# Side-chain chemistry at an antibody interface with toxin CcdB

This site on the toxin CcdB poses a mixed chemical problem. Nonpolar side chains, many on strands, lie near arginines, a lysine and glutamates, so a binder must cover a greasy surface while accommodating charges of both signs.

Target sequence: MAVFSVHRIRQTAQRVVVLQYPGLDTGPALMVAPLYPAEAKLELEVVTPRVEIGGEAFLVATHLMAAVHRGDLGAAETSLAAYEYPIAKAINRLFFGI

Starting antibody Fv: VH: DVKLVESGGGLVKLGGSLKLSCAASGFTFSDYYMSWVRQTPEKRLELVATIDLDGSETYHPDTMKGRFTISRDNAKNTLYLQMSSLKSEDTALYYCARLPKDYPSTYDYWGQGTTLTVSS VL: DVVMTQTPLSLPVSLGDPASISCRSSQSVVDIFGFTDLHWYLQKPGQSPKLLIYKVDNRASGVPDKFSGSGSGTDFTLKISRVEAEDQGVYFCSQGLKLLPTFGGGTKLEIK

The two are predicted to dock like this:
Amino acid sequence: MAVFSVHRIRQTAQRVVVLQYPGLDTGPALMVAPLYPAEAKLELEVVTPRVEIGGEAFLVATHLMAAVHRGDLGAAETSLAAYEYPIAKAINRLFFGI
Amino acid sequence: DVKLVESGGGLVKLGGSLKLSCAASGFTFSDYYMSWVRQTPEKRLELVATIDLDGSETYHPDTMKGRFTISRDNAKNTLYLQMSSLKSEDTALYYCARLPKDYPSTYDYWGQGTTLTVSS
Amino acid sequence: DVVMTQTPLSLPVSLGDPASISCRSSQSVVDIFGFTDLHWYLQKPGQSPKLLIYKVDNRASGVPDKFSGSGSGTDFTLKISRVEAEDQGVYFCSQGLKLLPTFGGGTKLEIK
């Protein structure tokens, strides 16, 4: 399961992006962030970077990061690897104020 | 335009079987979870079943267990509901409904429904 | 099962007046990301249900701003600031957790 791969949580259909480096052995858990439609009231400066999937804009809600069971993720649907810089910036801002 | 057209309803005897179909168009069917939701004569809405993108997993309330099977054929853009051992309480208007990608705890499109009447 | 209880069951209102509909869930309807999966649908006479409000207070596409949702915990409210004839129908609250949605019994709004 690659960093920045997009999956659905099978039991909710919620789309999430994997934010965890795959070389870490953290057991069954995997850190993800949900994807929401780009809406002004959900958008936070830097912390919710905008991405495009299929021509539509979404927010990567890094401040809503959660651990999910690896077995609960469906097949990879796409990758947000092209957005590595803004996602990394969001994580640094969220955790370190940078 | 998103369209969902249910068919296959009708009058069925107690204990009988019936298969409902829902033809989908105007969107990429295989990208969406789908549900059957029924509306009773008392106008109450009840989930019958939900199916994932490729049909590998299905979800249903305990009250629907064992008699109804949801399935899909993505090549034909069609959702199905196989019903068996029909009871009078299964009399309802059966809707095909789509769960949107962005807020999939809801239904953004519903068909017009197909009526099932179970008679003694 | 999460039981959704709506009040009132029947809501006659005068044209142009505000309306308020209450919904209570039997347990928390908060998902793992902290959002409350409480939604409202409107079923106009002879039509299928249509999504009105999602996640407590977000209007669905094309829904006028006279509709607003609010609430927290297990108590939720739908408000209509000025009722028009086109707003008549049955309003349903719903929770959508874990792909096992349940619906309230509905509130029939009519112009008196």

Numbering is sequential along each chain; antibody residues are marked heavy or light, and all others belong to the target. Every structure and change in binding described here is a computational prediction, not an experimental observation. Each design is made from, and compared with, the incumbent, the best design so far.

## The CDR3 loops and CDR-L1

The first design combines heavy Asp102 to Asn with light Phe35 to Tyr, and it ranks lower than the start. In CDR-H3, the asparagine keeps the contact with Pro37 and adds Phe58. In CDR-L1, the tyrosine still lies against Tyr36 and Leu64 but loses Leu42. A hydroxyl may be awkward among these nonpolar neighbours, but this design cannot assign the decline to either mutation. Neither is kept.

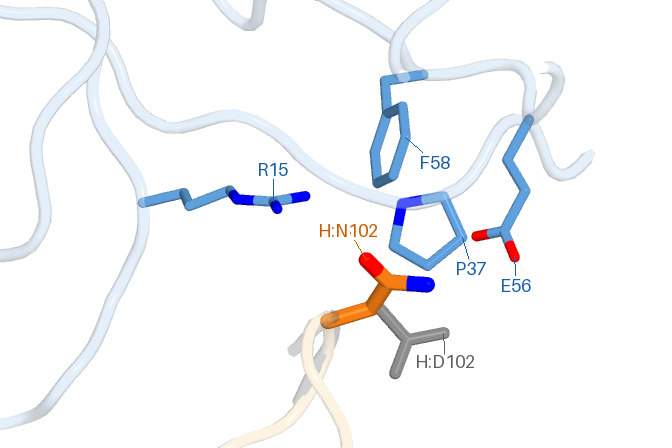
Heavy Asp102 to Asn, with the old side chain in gray, the new one in orange, and target Arg15, Pro37, Glu56 and Phe58 in blue. The close-ups each come from a single predicted structure, whose polar contacts are dashed; only those that persist from model to model count as bonds in the text.

With light Gly96 to Met, computed binding goes up. Neither residue makes a steady target contact from this CDR-L3 position. Elsewhere, light Leu99 gains a backbone-to-backbone hydrogen bond with Gln11, and heavy Lys101 replaces heavy Asp31 as a backbone partner of Arg8. Heavy Tyr33 trades its bond to the Arg10 backbone for packing against Arg8, and heavy Tyr59 loses contact with Gln11. The larger side chain may act indirectly, by adjusting how the loops sit. This design becomes the incumbent.

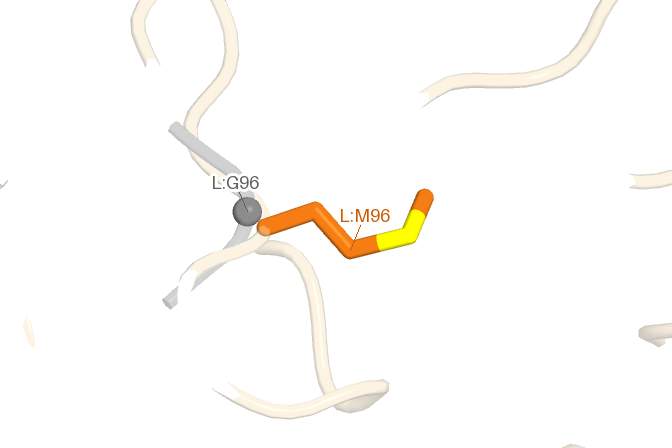
Light Gly96 to Met, with no target residue near enough to draw.

## CDR-H2 and CDR-H3

Heavy Glu57 to Asp leaves the ranking about the same. The CDR-H2 glutamate forms a salt bridge with Arg10, whereas the shorter aspartate only grazes it. The bridge appears to contribute little net benefit here, and the incumbent stands.

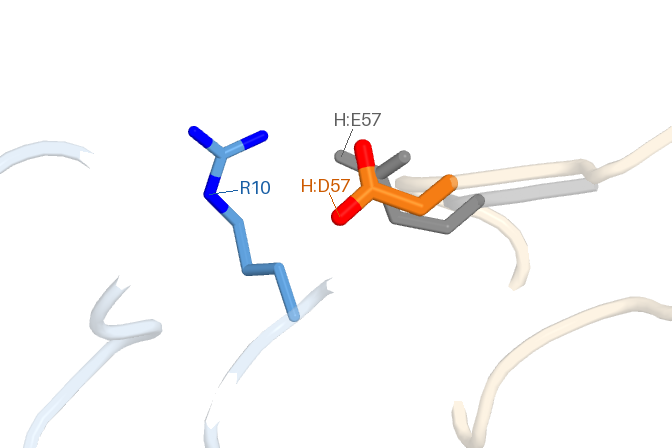
Heavy Glu57 to Asp beside target Arg10.

Computed binding also holds level with heavy Lys101 to Ser. This CDR-H3 residue bonds to Arg8 through its backbone, which serine can do too. Light Tyr54 gains a hydrogen bond to Glu39 while heavy Asp102 loses a salt bridge with Arg15, changes that may offset each other. The lysine stays.

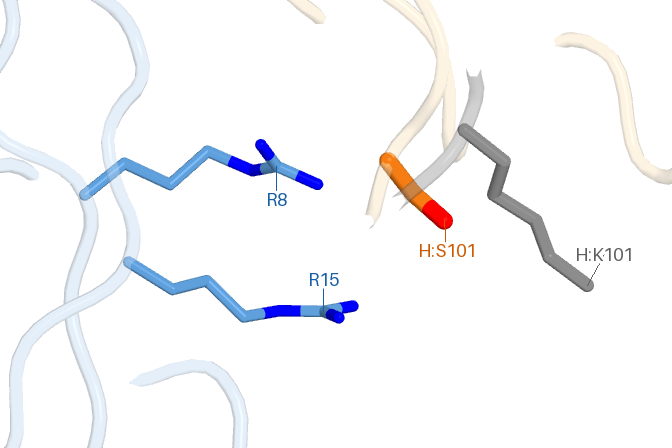
Heavy Lys101 to Ser with target Arg8 and Arg15.

A design carrying heavy Asp52 to Asn ranks alongside the incumbent and is not adopted. Neither side chain engages the target steadily, which may explain why removing this CDR-H2 charge matters little.

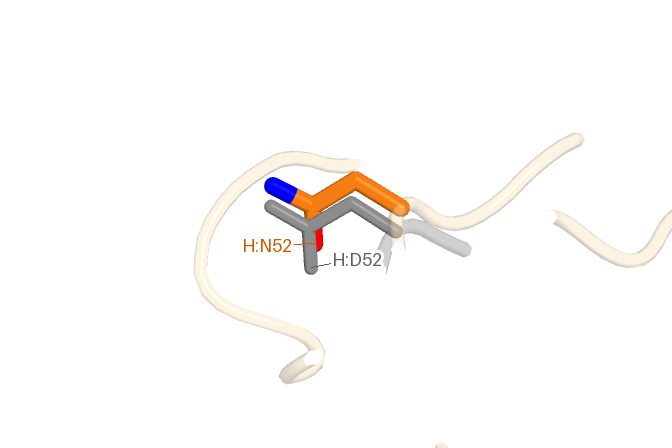
Heavy Asp52 to Asn, with no target residue within drawing distance.

Heavy Glu57 to Asp together with heavy Pro100 to Asp ranks higher. This time heavy Asp57 retains the salt bridge with Arg10. Heavy position 100 has no persistent target contact before or after, but heavy Tyr103 and light Tyr54 both gain hydrogen bonds to Glu39. Since heavy Glu57 to Asp alone is neutral, the gain probably depends on replacing the proline, by itself or in combination, perhaps because CDR-H3 can settle differently without the ring's constraint. Both mutations are carried forward.

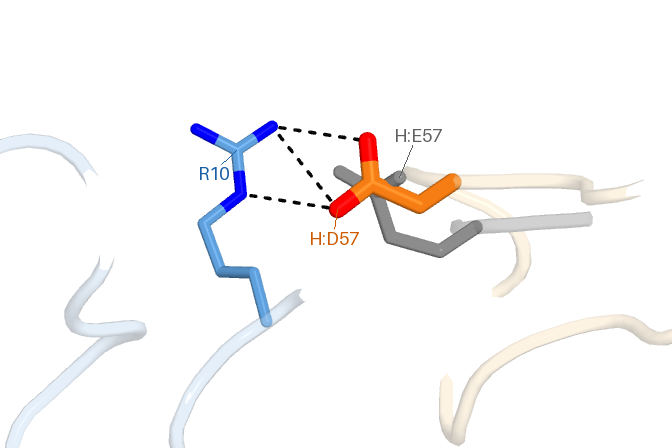
Heavy Glu57 to Asp, shown with target Arg10.

On the new incumbent, heavy Lys101 to Ser again makes no appreciable difference and is set aside. The backbone hydrogen bond switches from Arg8 to Arg15. Both tests suggest that this position works mainly through its main chain.

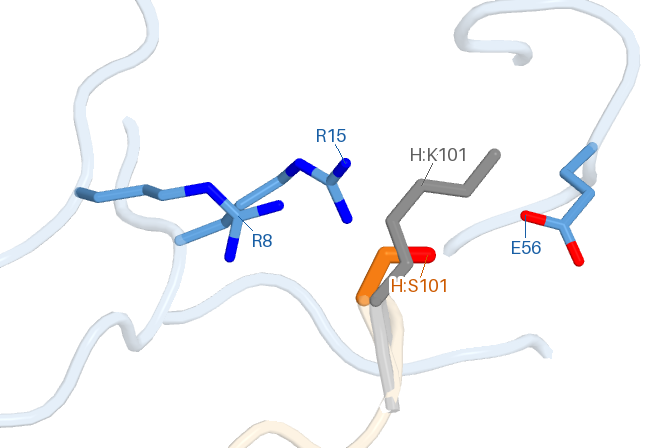
Heavy Lys101 to Ser among target Arg8, Arg15 and Glu56.

Heavy Asp102 to Asn, now alone, ranks about even. The aspartate forms a salt bridge with Arg15 but lies close to the like charge of Glu56. The neutral amide hydrogen-bonds to both and stays against Pro37 and Phe58, so lost attraction plausibly balances relieved repulsion. The aspartate is retained.

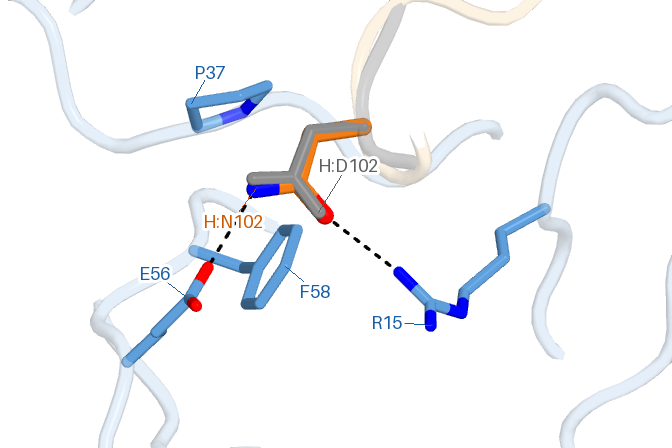
Heavy Asp102 to Asn with target Arg15, Pro37, Glu56 and Phe58.

## CDR-L1 and CDR-H1

Light Asp37 to Gln raises computed binding. Neither residue holds a contact with the target, and the only addition elsewhere is light Lys98 resting against Gln11. The contacts do not clearly explain the gain, although removing a charge could alter how the antibody's loops are supported. The mutation joins the incumbent.

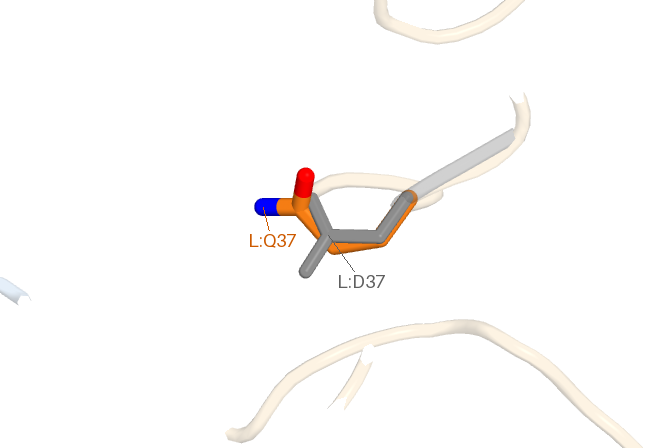
Light Asp37 to Gln, with no target residue close enough to show.

The next design pairs heavy Tyr33 to Asp with light Phe33 to Gln, and it ranks far lower. In the incumbent, the tyrosine lies against Arg8 and Ala13, while the phenylalanine sits in a largely nonpolar patch formed by Ile9, Gln14, Val16, Pro34, Leu64 and Ala66. The variant cannot be placed reliably on the target, so its contacts are unknown. Exchanging aromatic rings for smaller polar groups probably removes important packing, but the share of each mutation is unresolved. Both are discarded.

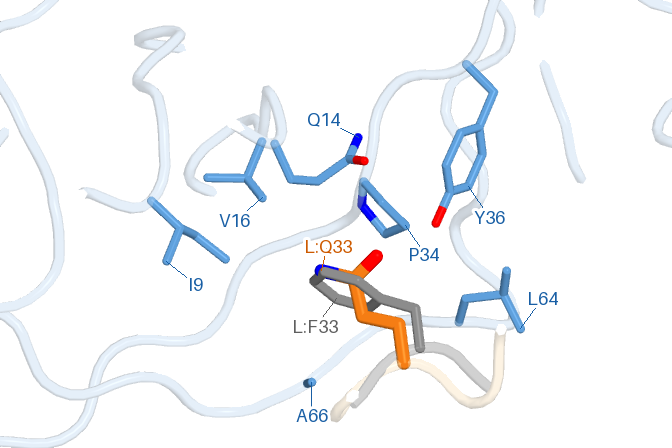
Light Phe33 to Gln, laid onto the earlier design's pose, with target Ile9, Gln14, Val16, Pro34, Tyr36, Leu64 and Ala66.

Light Ile32 to Leu has little effect on the ranking. Isoleucine only brushes Ile9 and Val68, while leucine settles against Ala66. Shifting the branch point of a nonpolar side chain seems to be tolerated at the rim of this patch, and the incumbent is unchanged.

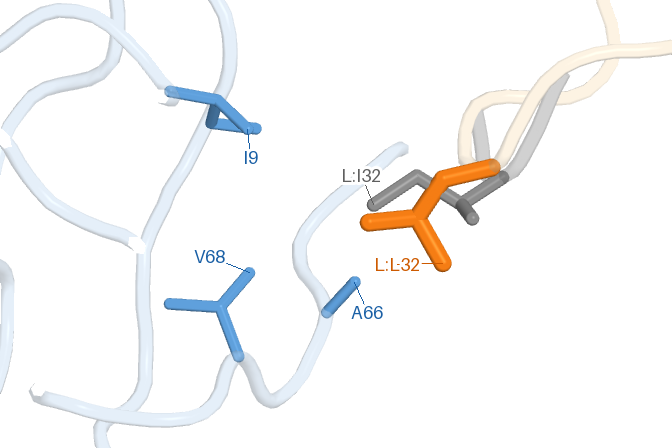
Light Ile32 to Leu near target Ile9, Ala66 and Val68.

## CDR-L3 and the target loop around Gln11

With light Lys98 to Ser, computed binding stays about where it was. The lysine lies along Gln11, whereas the short serine scarcely reaches Gln11 and Thr12. This suggests that the lysine contact is dispensable and is unlikely to account for the earlier gain from light Gln37. Serine is not adopted.

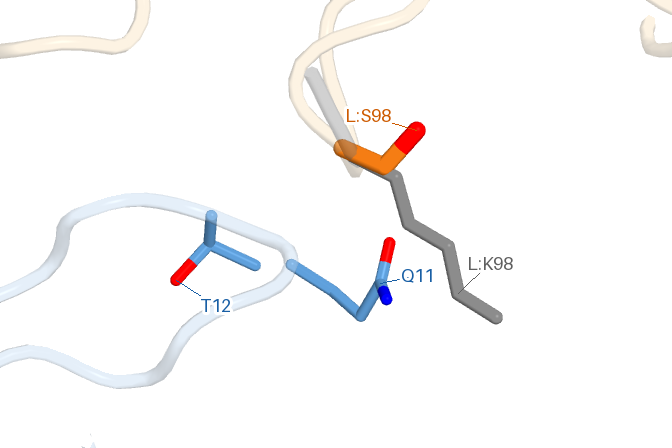
Light Lys98 to Ser beside target Gln11 and Thr12.

Light Lys98 to His likewise ranks level with the incumbent. The imidazole ring takes over the contact with Gln11. Long, short and aromatic side chains thus fare similarly here, and lysine remains.

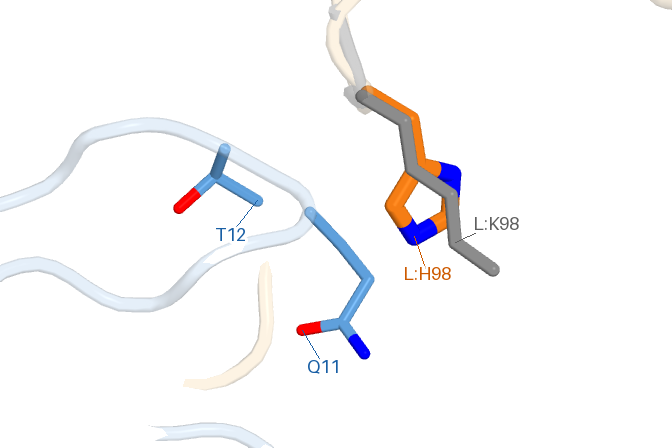
Light Lys98 to His beside target Gln11 and Thr12.

## CDR-H3 and CDR-L1 around target Tyr36 and Pro37

Combining heavy Tyr103 to Arg with light Phe35 to Tyr leaves computed binding essentially unchanged. The arginine keeps the Pro37 contact and replaces the hydrogen bond to Glu39 with a salt bridge. Light Tyr35 again holds Tyr36 and Leu64 but loses Leu42. The salt bridge might offset a cost of the tyrosine, or both mutations might be nearly neutral. Neither is carried forward.

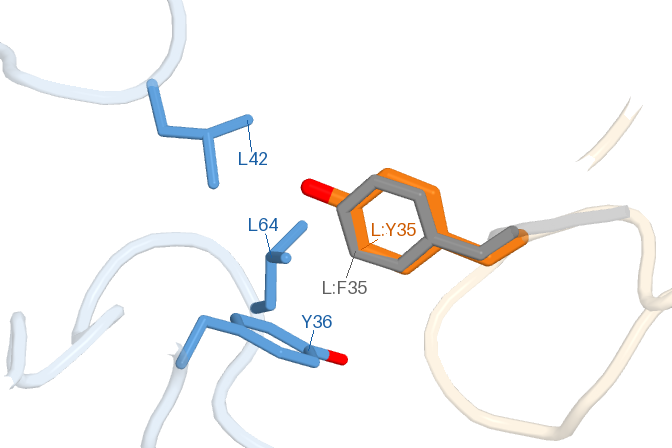
Light Phe35 to Tyr with target Tyr36, Leu42 and Leu64.

Heavy Asp102 to Tyr with light Phe35 to Leu also ranks about the same, and the incumbent stays. The tyrosine gives up the Arg15 salt bridge, keeps Pro37 and Phe58, and meets Glu56 with packing and a hydrogen bond in place of a like charge. The smaller leucine retains Tyr36 but loses Leu42 and Leu64. Meanwhile, heavy Tyr103 gains contact with Tyr36, and light Phe33 with Val32, which may compensate. Losing Leu42 therefore does not always lower the ranking and cannot by itself explain the first design's decline.

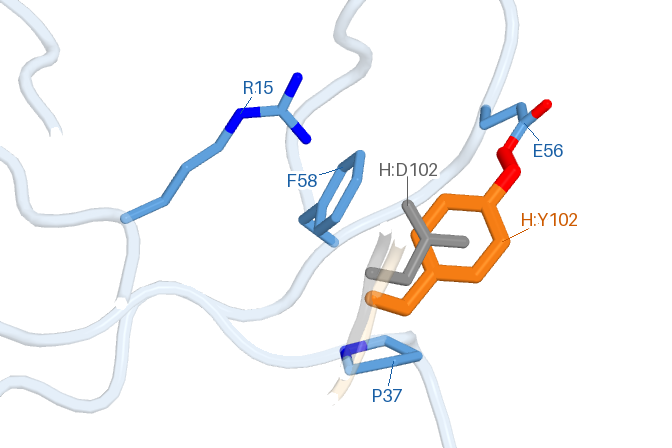
Heavy Asp102 to Tyr with target Arg15, Pro37, Glu56 and Phe58.

## The whole interface

The best design carries light Gly96 to Met, heavy Glu57 to Asp, heavy Pro100 to Asp and light Asp37 to Gln. It ranks far higher than the start, and its interface is predicted with confidence.

Its sequence: VH: DVKLVESGGGLVKLGGSLKLSCAASGFTFSDYYMSWVRQTPEKRLELVATIDLDGSDTYHPDTMKGRFTISRDNAKNTLYLQMSSLKSEDTALYYCARLDKDYPSTYDYWGQGTTLTVSS VL: DVVMTQTPLSLPVSLGDPASISCRSSQSVVDIFGFTQLHWYLQKPGQSPKLLIYKVDNRASGVPDKFSGSGSGTDFTLKISRVEAEDQGVYFCSQMLKLLPTFGGGTKLEIK

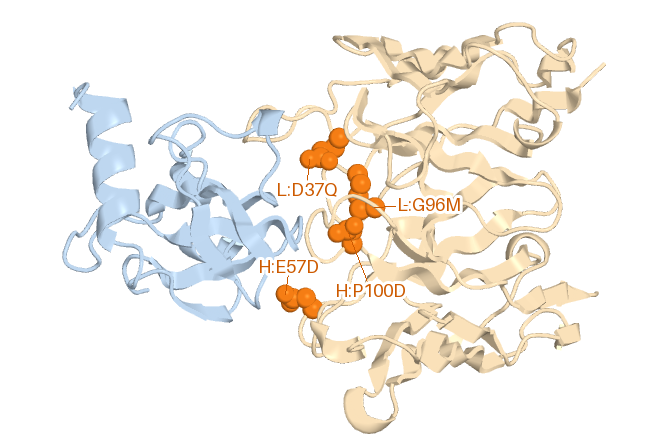
The final complex, with the target in pale blue, the antibody in pale orange and side chains that differ from the start as orange spheres.

The predictions favor aromatic packing surrounded by matched polar groups. Light Phe33 covers the main nonpolar patch, heavy Tyr33 meets Arg8 and Ala13, and light Phe35 extends the packing to Tyr36, Leu42 and Leu64. Acids at heavy 57, heavy 102 and light 57 face Arg10, Arg15 and Lys41, respectively, although an amide serves about as well at heavy 102. Heavy Tyr103 and light Tyr54 offer hydrogen bonds to Glu39, while heavy Tyr59 and light Leu99 hold the backbone at Arg10 and Gln11.

Every predicted gain includes a mutation without steady target contact: light Met96, heavy Asp100 or light Gln37. The predictions thus favor tuning these supporting positions, while the substitutions tried at heavy 52, heavy 101, light 32 and light 98 offer little. They disfavor pairing heavy Asn102 with light Tyr35, at least in the starting design, and above all replacing heavy Tyr33 and light Phe33 together with smaller polar side chains.